The target, a bacterial MaoC-like domain-containing protein: MKVRDMSQDSPVQMSFDVPRDARYFEDYVPGSCFQFGGVEVHQNEIIEFAAQFDPQPIHLDRDAAESGPFRGIIASGWHTIGLMMRLFVEHYLTSAASMASPGVDEVRWSVPVRPGDQLQVRITITEARPSRTKADRGLVHSFVEAVNQRDEVVASFKAMNIIGKRPSASRQ
The starting binder, an antibody Fv with heavy chain (HC) and light chain (LC): VH: EVQLVESGGGLIQPGGSLRLSCAASGLTVSSYQMSWVRQAPGKGLEWVSVIISPSLIHYADSVKGRFTISRDNSKNTLYLQMNSLRAEDTAVYYCARRKKNIFSWGQGTLVTVSS VL: DIQMTQSPSSLSASVGDRVTITCQASQDIYYYLNWYQQKPGKAPKLLIYDADKLHTGVPSRFSGSGSGTDFTFTISSLQPEDIATYYCQQTAKVPLTFGQGTRLEIK

Here is the predicted structure of the unmutated complex.
């Protein structure tokens, strides 16, 4: 893998101070921005996913898709969200203290995803707030973007995660 | 090491337009939450706008519809396009970079809106 | 939007005095609060971040405390160079609002 100059195609990646298995609510600091990569999108996987979950011809039928408005097979939007979730879990979400998600908001698909695309996920923590009713946890809001090899945002959503606090009494 | 230099301020008539620039060195503007903060003469600090990502941009109600924040990654520069300027927009405008909860500030550029 | 209310609006104190400024948020911001010092004609200077953490190079006479909605900024022994206006800023949620400021003068 080639080491890249940060000025070429990546934002400065902020690192968590701790690995995923030692992250707690307090490690999710508002204003932090991360970019994690990557996954290549494969045509056979596009077709396989769509056959199960989004069986539209633009995702399945190579000949019909070639004649269509996208001039080739494109990935289901839901497949793209699944790839984003994989990267989210693999790099960002605590494995020690993740409790639940009350949902996601404002899912958007803005650029078609094609076979051969290389996707990274960019994640900004937009809010981190203690639970009003449960002292041992908080709610983290994240803005999650899938970014292709041309630095275009292809999809985005707003994530909410309930994450347990560090079991320490040292913070006010 | 980190340096933010604002420019483009000046005297302008009400209803006019002005574009502010914030040239950055020692950081990549596209990697951080970038803000404009203003301060009217003798007054407090007022947040104006933030760009978190190309898809996540916010404005203060007092400037919404008139001001546009943007950035140019090739020039490593943050911009504030100010249209339909009013007397109450008179202020020193600061550029600020957020890294977690630590903010780096420019020196400011003065915008005066006067007949 | 989260409103930040600072008290007092202005303050006079003697060199060596303990000075206290308070900041109240309109909703729970955990410890995501910064304190700034600003001298005339200068950009704000970060003193305290995350309620109680001293920024690099800031003298130890400055401190902060609090969480939730009520925050306190303290100068343990006022020095002549501390004449300035002080601002709190919440960093929990955009828009990142400021208190109205506290002007500090020497008697």
């Amino acid at each position: 893998m080639k080491v890249r100059d940060m000025s070429q195609d990546s934002p400065v990646q902020m690192s968590f101070d701790v690995p995923r298995d030692a992250r707690y609510f307090e490690d999710y600091v508002p204003g932090s921005c991360f970019q994690f990569g990557g996954v290549e999108v494969h045509q056979n996987e596009i077709i396989e996913f769509a056959a199960q979950f989004d069986p539209q011809p633009i995702h399945l039928d190579r000949d019909a898709a070639e004649s269509g408005p996208f001039r080739g097979i494109i990935a289901s939007g839901w497949h793209t969200i699944g790839l984003m979730m994989r990267l989210f879990v693999e790099h960002y979400l605590t494995s020690a203290a993740s409790m639940a998600s009350p949902g996601v908001d404002e899912v958007r698909w803005s650029v078609p995803v094609r076979p051969g695309d290389q996707l990274q996920v960019r994640i900004t923590i937009t809010e981190a707030r203690p639970s009003r009713t449960k002292a041992d946890r908080g709610l983290v809001h994240s803005f999650v973007e899938a970014v292709n090899q041309r630095d275009e945002v292809v999809a985005s959503f707003k994530a909410m995660n309930i994450i347990g606090k560090r079991p320490s009494a040292s913070r006010q | 090491e980190v340096q933010l230099v604002e420019s483009g301020g000046g005297l302008i008539q009400p209803g006019g337009s002005l574009r502010l620039s914030c040239a950055a060195s020692g950081l990549t503007v596209s990697s951080y939450q970038m803000s404009w903060v203003r301060q009217a003469p003798g007054k407090g600090l007022e947040w104006v706008s933030v760009i978190i990502s190309p898809s996540l941009i916010h404005y203060a109600d007092s400037v919404k519809g008139r001001f546009t924040i943007s950035r140019d990654n090739s020039k490593n520069t943050l911009y504030l396009q100010m249209n339909s300027l009013r007397a109450e927009d008179t202020a020193v405008y600061y550029c600020a970079r957020r890294k977690k909860n630590i903010f780096s500030w420019g020196q400011g550029t003065l915008v005066t809106v006067s007949s | 939007d989260i409103q930040m209310t600072q008290s007092p609006s202005s303050l006079s104190a003697s060199v060596g005095d303990r000075v206290t400024i308070t900041c109240q948020a309109s909703q729970d911001i955990y410890y995501y609060l910064n304190w700034y010092q600003q001298k005339p004609g200068k950009a704000p200077k970060l003193l305290i971040y995350d309620a109680d953490k001293l920024h690099t190079g800031v003298p130890s006479r400055f401190s902060g405390s609090g969480s939730g909605t009520d925050f306190t900024f303290t100068i343990s022994s006022l020095q002549p160079e501390d004449i300035a206006t002080y601002y709190c800023q919440q960093t929990a949620k955009v828009p990142l609002t400021f208190g109205q400021g506290t002007r500090l003068e020497i008697k």

Residues are numbered sequentially along each chain as shown. Every structure and every verdict on binding here comes from computation, not from an experiment.

The site on the target mixes oily, acidic and basic patches. Val12, Met14, Val29 and Pro30 lie in loops, with Gly31 on a neighboring strand. Asp17 and Glu26 supply negative charge. Thr124, Phe143 and Glu145 sit on strands, as does Ala128, close to Arg129 and Pro130.

In the starting model, HC Ser31 meets Val12, HC Ile52 rests against Thr124, HC Ser53 hydrogen-bonds to Glu145, and HC Leu56 lies against Phe143. HC Arg98 hydrogen-bonds to the backbone of Pro30, while HC Lys100 forms a salt bridge with Asp17. On the light chain, Tyr30 reaches Phe25, Glu26 and Pro130, Tyr32 covers Pro30 and Ala128, and Lys93 lies along Glu127. This is the first working design, and each round alters the working design of the moment.

What happens when HC Gln33→Leu is made in CDR-H1, near Gly31 of the target? The variant is a far poorer predicted binder, and the working design stays. Gln33 makes only light contact with Gly31, and with leucine the model no longer settles on a trustworthy arrangement. The likely problem is an oily side chain where a polar one had been.

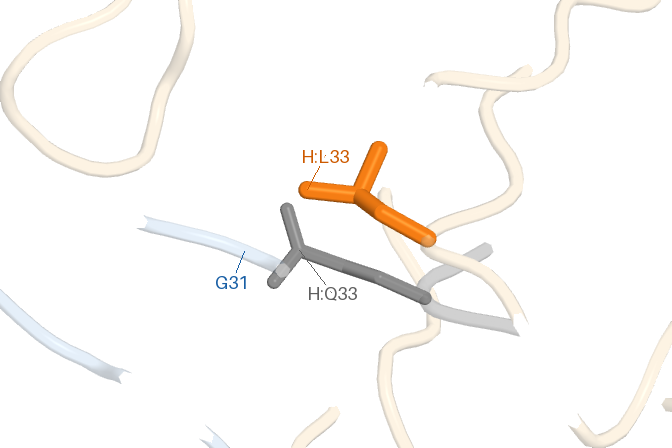
HC Gln33→Leu beside target Gly31, with the old side chain in gray, the new one in orange and the target's residues in blue. The close-ups each come from a single predicted structure, whose polar contacts are dashed; only those that persist from model to model count as bonds in the text.

Next, HC Ile52→Glu in CDR-H2 is paired with HC Asn101→Phe in CDR-H3. How does the pair fare? Predicted binding is greatly reduced, so neither change is kept. Ile52 sits against Thr124, and Asn101 grazes Val29 and Pro30; no reliable contacts replace these. Glutamate puts a charge where an oily side chain had packed, which may hurt, but the pair cannot be separated.

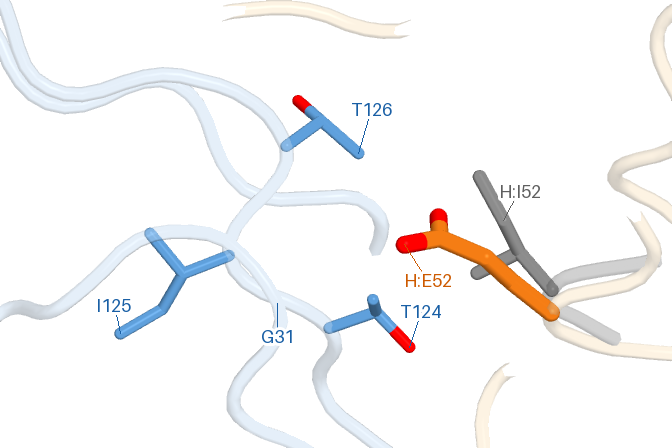
HC Ile52→Glu laid onto the earlier design's pose, with target residues Gly31, Thr124, Ile125 and Thr126.

What do LC Lys53→Arg in CDR-L2 and LC Ala92→Leu in CDR-L3 do together? They give a much poorer predicted binder, and the working design is unchanged. Lys53 has no steady contact with the target, and arginine keeps its positive charge. Ala92 lightly touches Pro30, Thr126, Glu127 and Ala128, so the bulk of leucine may be the trouble, though this round does not isolate it.

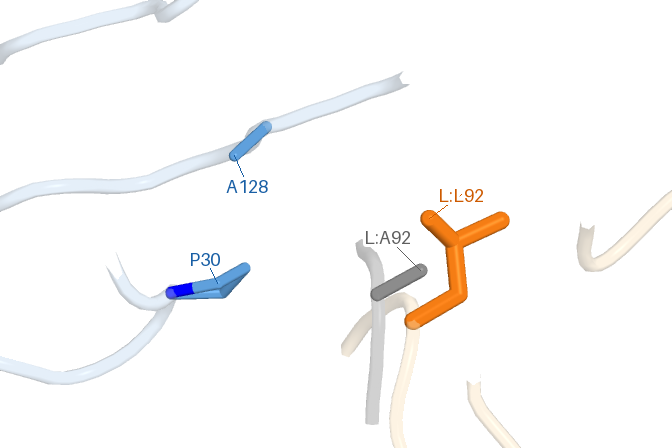
LC Ala92→Leu, with target residues Pro30 and Ala128.

Can HC Ser55→Leu in CDR-H2 be combined with HC Lys100→Arg in CDR-H3? The model says no by a wide margin: this is a far poorer predicted binder and is set aside. Ser55 lies lightly against Phe143, Glu145 and Val153, while Lys100 touches Met14 and pairs with Asp17. Arginine preserves the positive charge, so an oily leucine near Glu145 is one suspect, but only a suspect.

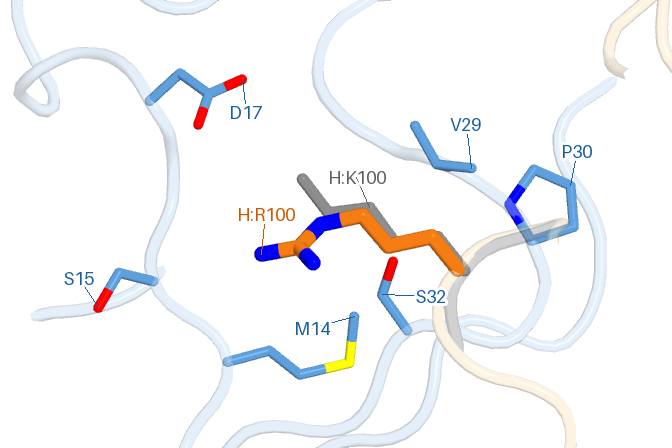
HC Lys100→Arg laid onto the earlier design's pose, with target residues Met14, Ser15, Asp17, Val29, Pro30 and Ser32.

LC Asp28, in CDR-L1, lies near Arg129 and Pro130. What does LC Asp28→Leu do? It makes a far poorer predicted binder, and the aspartate stays. Its contact is slight, and the leucine variant yields no dependable interface to compare. A plausible reason is the loss of a negative charge from a neighborhood rich in arginine.

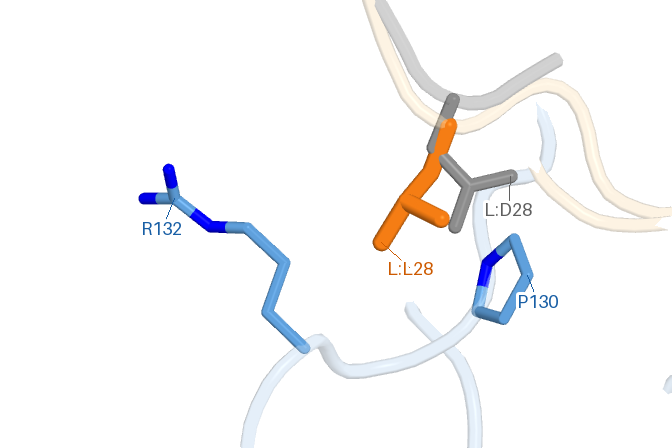
LC Asp28→Leu, with target residues Pro130 and Arg132.

What follows from changing LC Tyr32→Asp in CDR-L1 along with LC Asp50→Leu in CDR-L2? Predicted binding is severely reduced, and both changes are dropped. Tyr32 covers Pro30 and Ala128, whereas Asp50 has no steady contact. Swapping a broad aromatic ring for a small charged group probably costs the packing, although the second change shares the round.

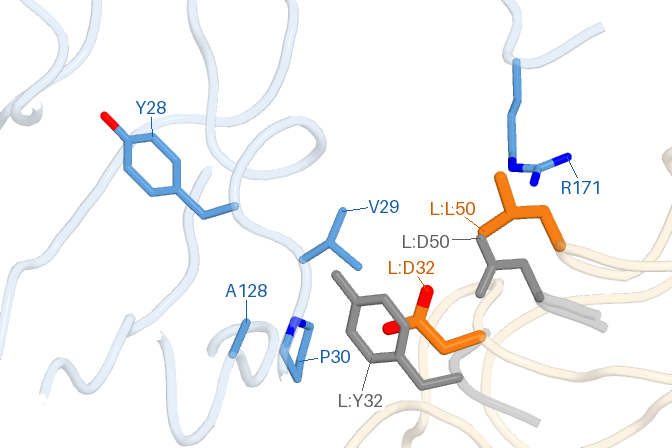
LC Tyr32→Asp and LC Asp50→Leu, with target residues Tyr28, Val29, Pro30, Ala128 and Arg171.

Suppose tyrosine goes in twice, as HC Ser55→Tyr in CDR-H2 and HC Arg98→Tyr in CDR-H3. Is that an improvement? No: the result is a far poorer predicted binder, and the working design stands. Arg98 hydrogen-bonds to the backbone of Pro30 and rests on Gly31; Ser55 only brushes Phe143, Glu145 and Val153. The bulk added at Ser55 and the charge lost at Arg98 are both candidates, and the round cannot choose between them.

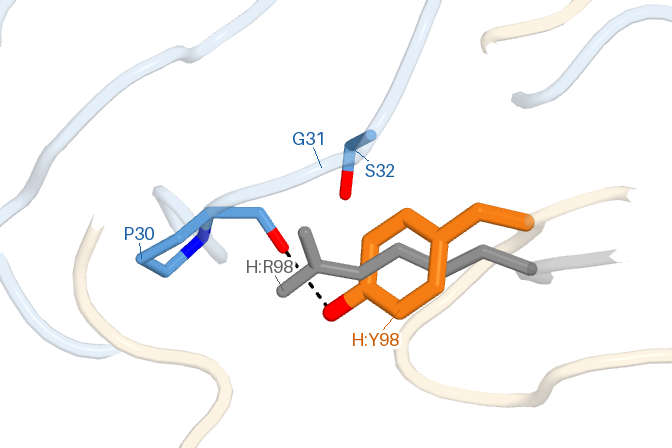
HC Arg98→Tyr, with target residues Pro30, Gly31 and Ser32.

How does the design respond to HC Lys100→Val in CDR-H3 with LC Ala92→Asp in CDR-L3? It becomes a much poorer predicted binder, and nothing carries forward. Valine cannot form the salt bridge that Lys100 makes with Asp17, and aspartate brings a negative charge close to Glu127. Either could matter; the contacts do not say which does.

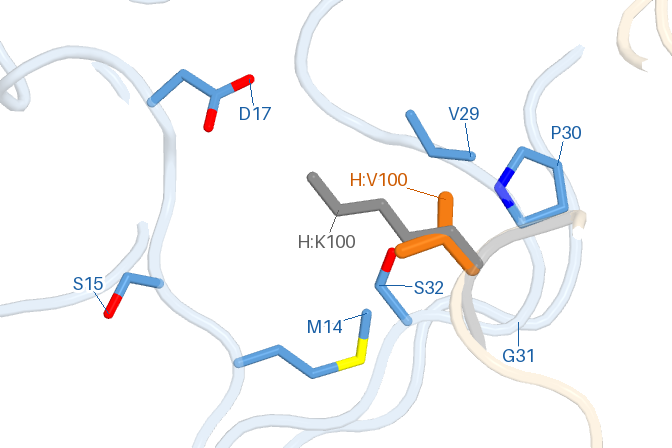
HC Lys100→Val laid onto the earlier design's pose, with target residues Met14, Ser15, Asp17, Val29, Pro30, Gly31 and Ser32.

HC Ser53, in CDR-H2, hydrogen-bonds to Glu145. What does HC Ser53→Gly do, with no other change? Predicted binding is again far worse, and serine is retained. Glycine has no side chain with which to make that bond, which may contribute. Still, one hydrogen bond is a thin explanation for so large a drop.

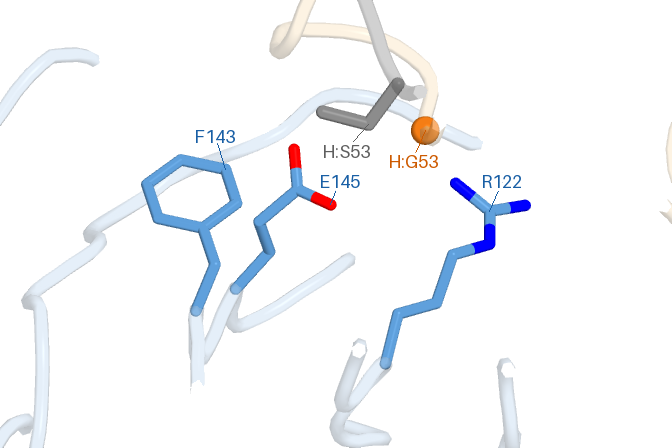
HC Ser53→Gly, with target residues Arg122, Phe143 and Glu145.

What is the effect of HC Lys100→Leu in CDR-H3 combined with LC Tyr31→Asp in CDR-L1? The pair makes a far poorer predicted binder, and the working design is untouched. Lys100 gives up its link to Asp17, and Tyr31 gives up its packing against Arg171. No confident new contacts appear, so the blame cannot be divided.

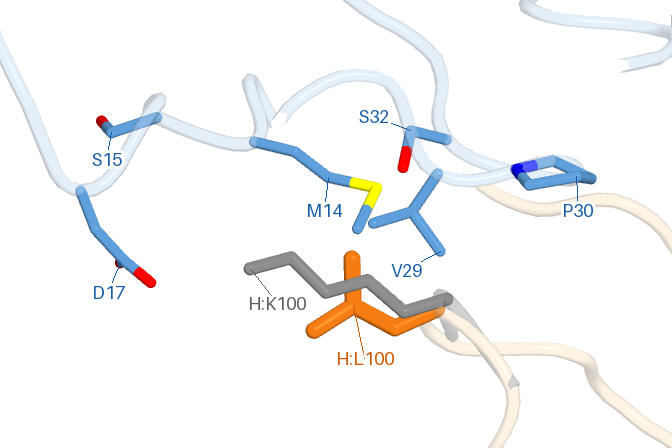
HC Lys100→Leu laid onto the earlier design's pose, with target residues Met14, Ser15, Asp17, Val29, Pro30 and Ser32.

Could a longer, charged side chain serve opposite Glu145? This round tries HC Ser53→Lys in CDR-H2, together with HC Asn101→Thr in CDR-H3. It is a far poorer predicted binder and is not adopted. Ser53 bonds to Glu145, and Asn101 skims Val29 and Pro30. Opposite charges ought to attract, so the contacts leave this result unexplained.

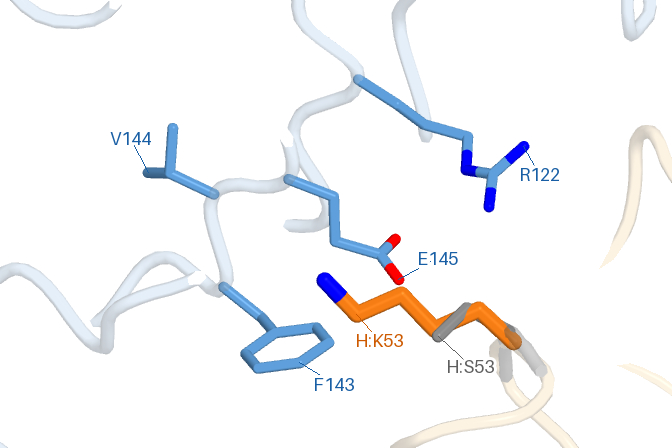
HC Ser53→Lys laid onto the earlier design's pose, with target residues Arg122, Phe143, Val144 and Glu145.

LC Lys93, in CDR-L3, lies along Glu127. What does LC Lys93→Asn do? It brings a steep fall in predicted binding, and lysine stays. Asparagine is shorter and uncharged, so the likely loss is a positive side chain beside an acidic residue.

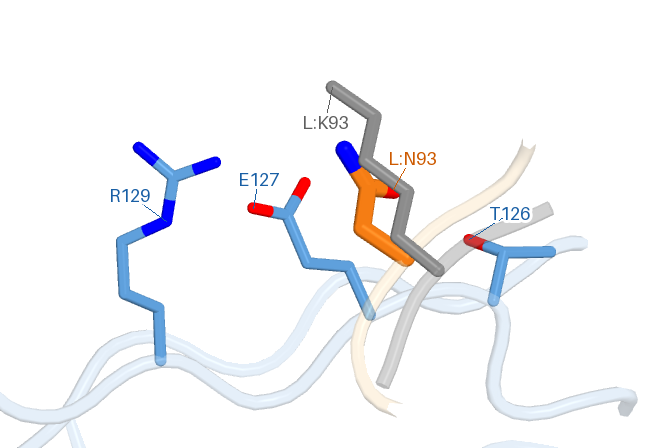
LC Lys93→Asn, with target residues Thr126, Glu127 and Arg129.

HC Leu56, in CDR-H2, packs against Phe143. What does HC Leu56→Phe do? This is a better predicted binder, and it becomes the working design. Phe56 reaches Thr124 and Thr126 as well as Phe143, probably because its aromatic ring is larger. The whole pose also shifts: HC Pro54 now meets Arg122, LC Asp28 pairs with Arg132, and LC Tyr30 meets Arg129. In exchange, the contacts from HC Ile52 to Thr124, HC Ser53 to Glu145 and HC Arg98 to Gly31 disappear.

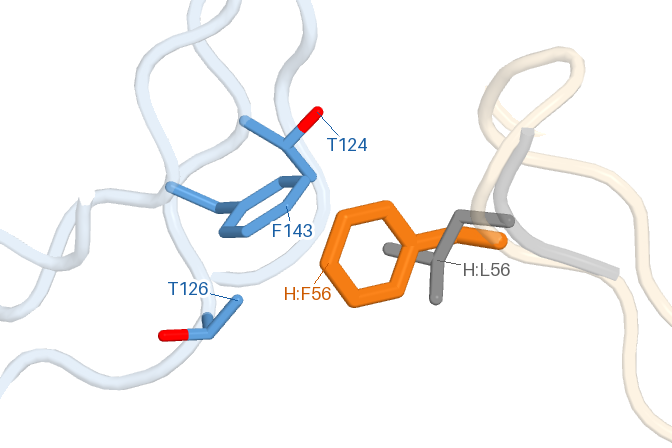
HC Leu56→Phe, with the old binder laid onto the new pose and target residues Thr124, Thr126 and Phe143.

In the new working design, LC Asp28 forms a salt bridge with Arg132. What does LC Asp28→Arg do? It is a poorer predicted binder, and aspartate remains. Here the model does show the new contact: arginine sits close to Arg132, positive beside positive. Repulsion in place of attraction is the likely cause.

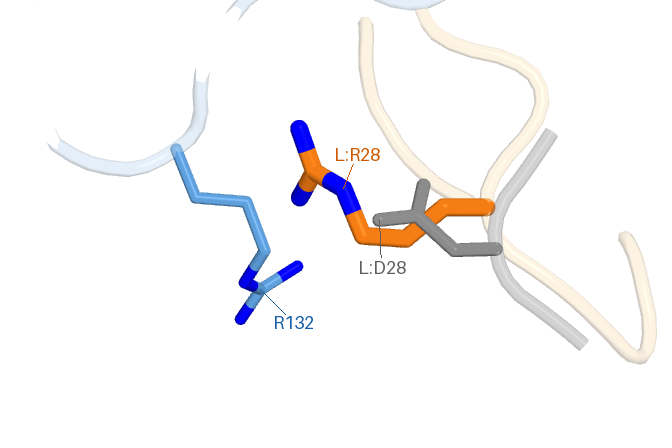
LC Asp28→Arg, with target residue Arg132.

What do HC Gln33→Asn in CDR-H1 and LC Ala92→Val in CDR-L3 do as a pair? Predicted binding is improved, and both changes enter the working design. Asn33 hydrogen-bonds to the backbone of Gly31, which Gln33 had only grazed. Val92 touches Pro30 as lightly as Ala92 did. The new bond is the more visible gain, but valine's share is not tested separately.

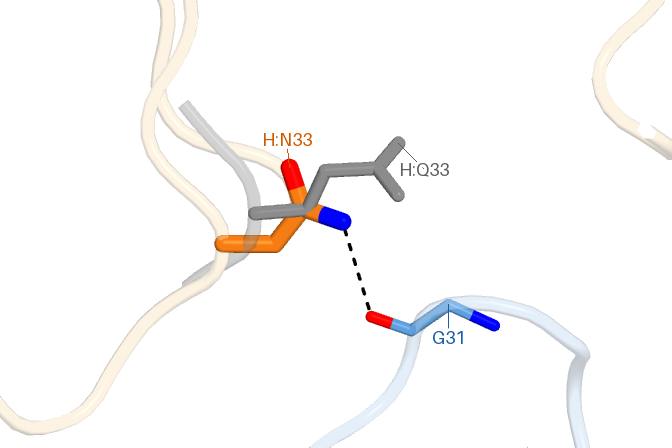
HC Gln33→Asn, with target residue Gly31.

Now leucine goes in at two heavy-chain positions, HC Asn33→Leu in CDR-H1 and HC Phe56→Leu in CDR-H2. Where does that leave the design? It is a far poorer predicted binder, and the working design keeps Asn33 and Phe56. The change removes both the polar group that bonds to Gly31 and the ring that covers Thr124, Thr126 and Phe143. Either loss could weaken the fit, and the round does not weigh one against the other.

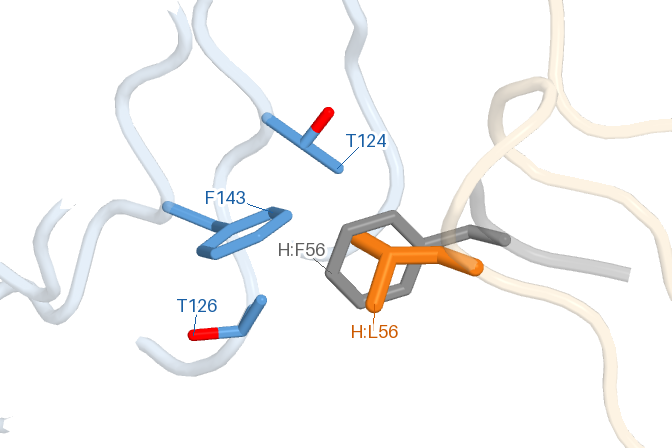
HC Phe56→Leu, with target residues Thr124, Thr126 and Phe143.

HC Tyr32, in CDR-H1, lies against Met14, while HC Lys100, in CDR-H3, forms salt bridges with Asp17 and Asp27 and touches Val29. What do HC Tyr32→Phe and HC Lys100→Leu do together? They make a better predicted binder, and both are carried forward. Phe32 still covers Met14, and Leu100 still covers Val29, though its salt bridges are gone. Oily side chains may simply suit these oily neighbors, but the round does not show which change helps. The same leucine at HC 100 accompanies a steep fall earlier, in a different pose and with a different partner.

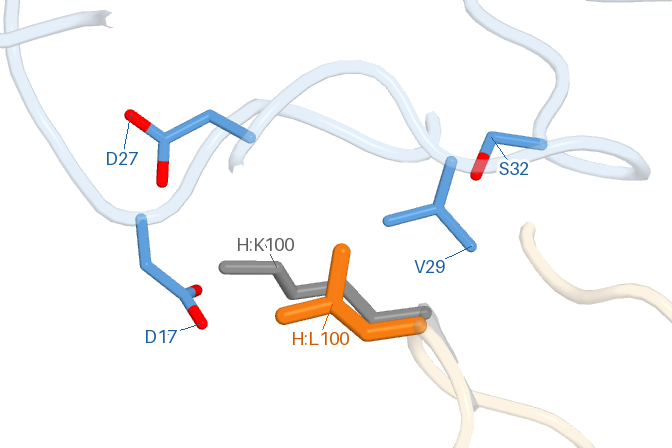
HC Lys100→Leu, with target residues Asp17, Asp27, Val29 and Ser32.

That last working design is the overall best, a far better predicted binder than the start. It carries HC Tyr32→Phe, HC Gln33→Asn, HC Leu56→Phe, HC Lys100→Leu and LC Ala92→Val: VH: EVQLVESGGGLIQPGGSLRLSCAASGLTVSSFNMSWVRQAPGKGLEWVSVIISPSFIHYADSVKGRFTISRDNSKNTLYLQMNSLRAEDTAVYYCARRKLNIFSWGQGTLVTVSS VL: DIQMTQSPSSLSASVGDRVTITCQASQDIYYYLNWYQQKPGKAPKLLIYDADKLHTGVPSRFSGSGSGTDFTFTISSLQPEDIATYYCQQTVKVPLTFGQGTRLEIK

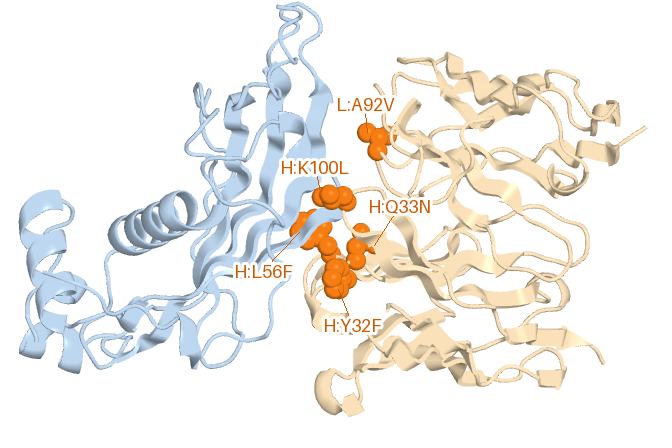
The whole final complex, with the target in pale blue, the binder in pale orange and the side chains that differ from the start as orange spheres.

What, then, does this target want from a binder, as far as the predictions go? They favor an aromatic side chain at HC 56, where phenylalanine spans Thr124, Thr126 and Phe143; that change improves the design on its own. At HC 33 they favor a small polar residue that can bond to the backbone of Gly31. Leucine fares badly there both alone and in company, while asparagine's success comes alongside a light-chain change.

On the light chain, position 28 wants a negative charge near the target's arginines, since neither leucine nor arginine replaces aspartate well. Tyr30 and Tyr32 supply aromatic cover over Arg129, Pro130 and Pro30, and Tyr32 also bonds to the backbone of Ala128. The one test of Tyr32 points toward keeping it, but it is a paired test. Lys93 is best left alone, judging by its single replacement.

HC 100 calls for the most caution. Arginine, valine and leucine all fail there in the starting pose, each with a partner change, yet leucine succeeds later beside Phe32. Its salt bridges are therefore not essential in every setting. In the final model, neighboring HC Lys99 pairs with Asp17, so positive charge still meets that acidic spot.

HC Arg98 keeps its bond to the backbone of Pro30, and HC Ser55 now bonds to Glu145; replacements at both positions fail, though only in pairs. HC Ser53 also tolerates neither glycine nor, in a paired test, lysine, for reasons the contacts leave open. Overall, the predictions favor aromatic or oily side chains over the oily patches, small polar ones near Gly31 and Glu145, and opposite charges beside the arginines and acids. They advise against leucine at HC 33, against losing the negative charge at LC 28, and against assuming that a change that fails in one pose must fail in another.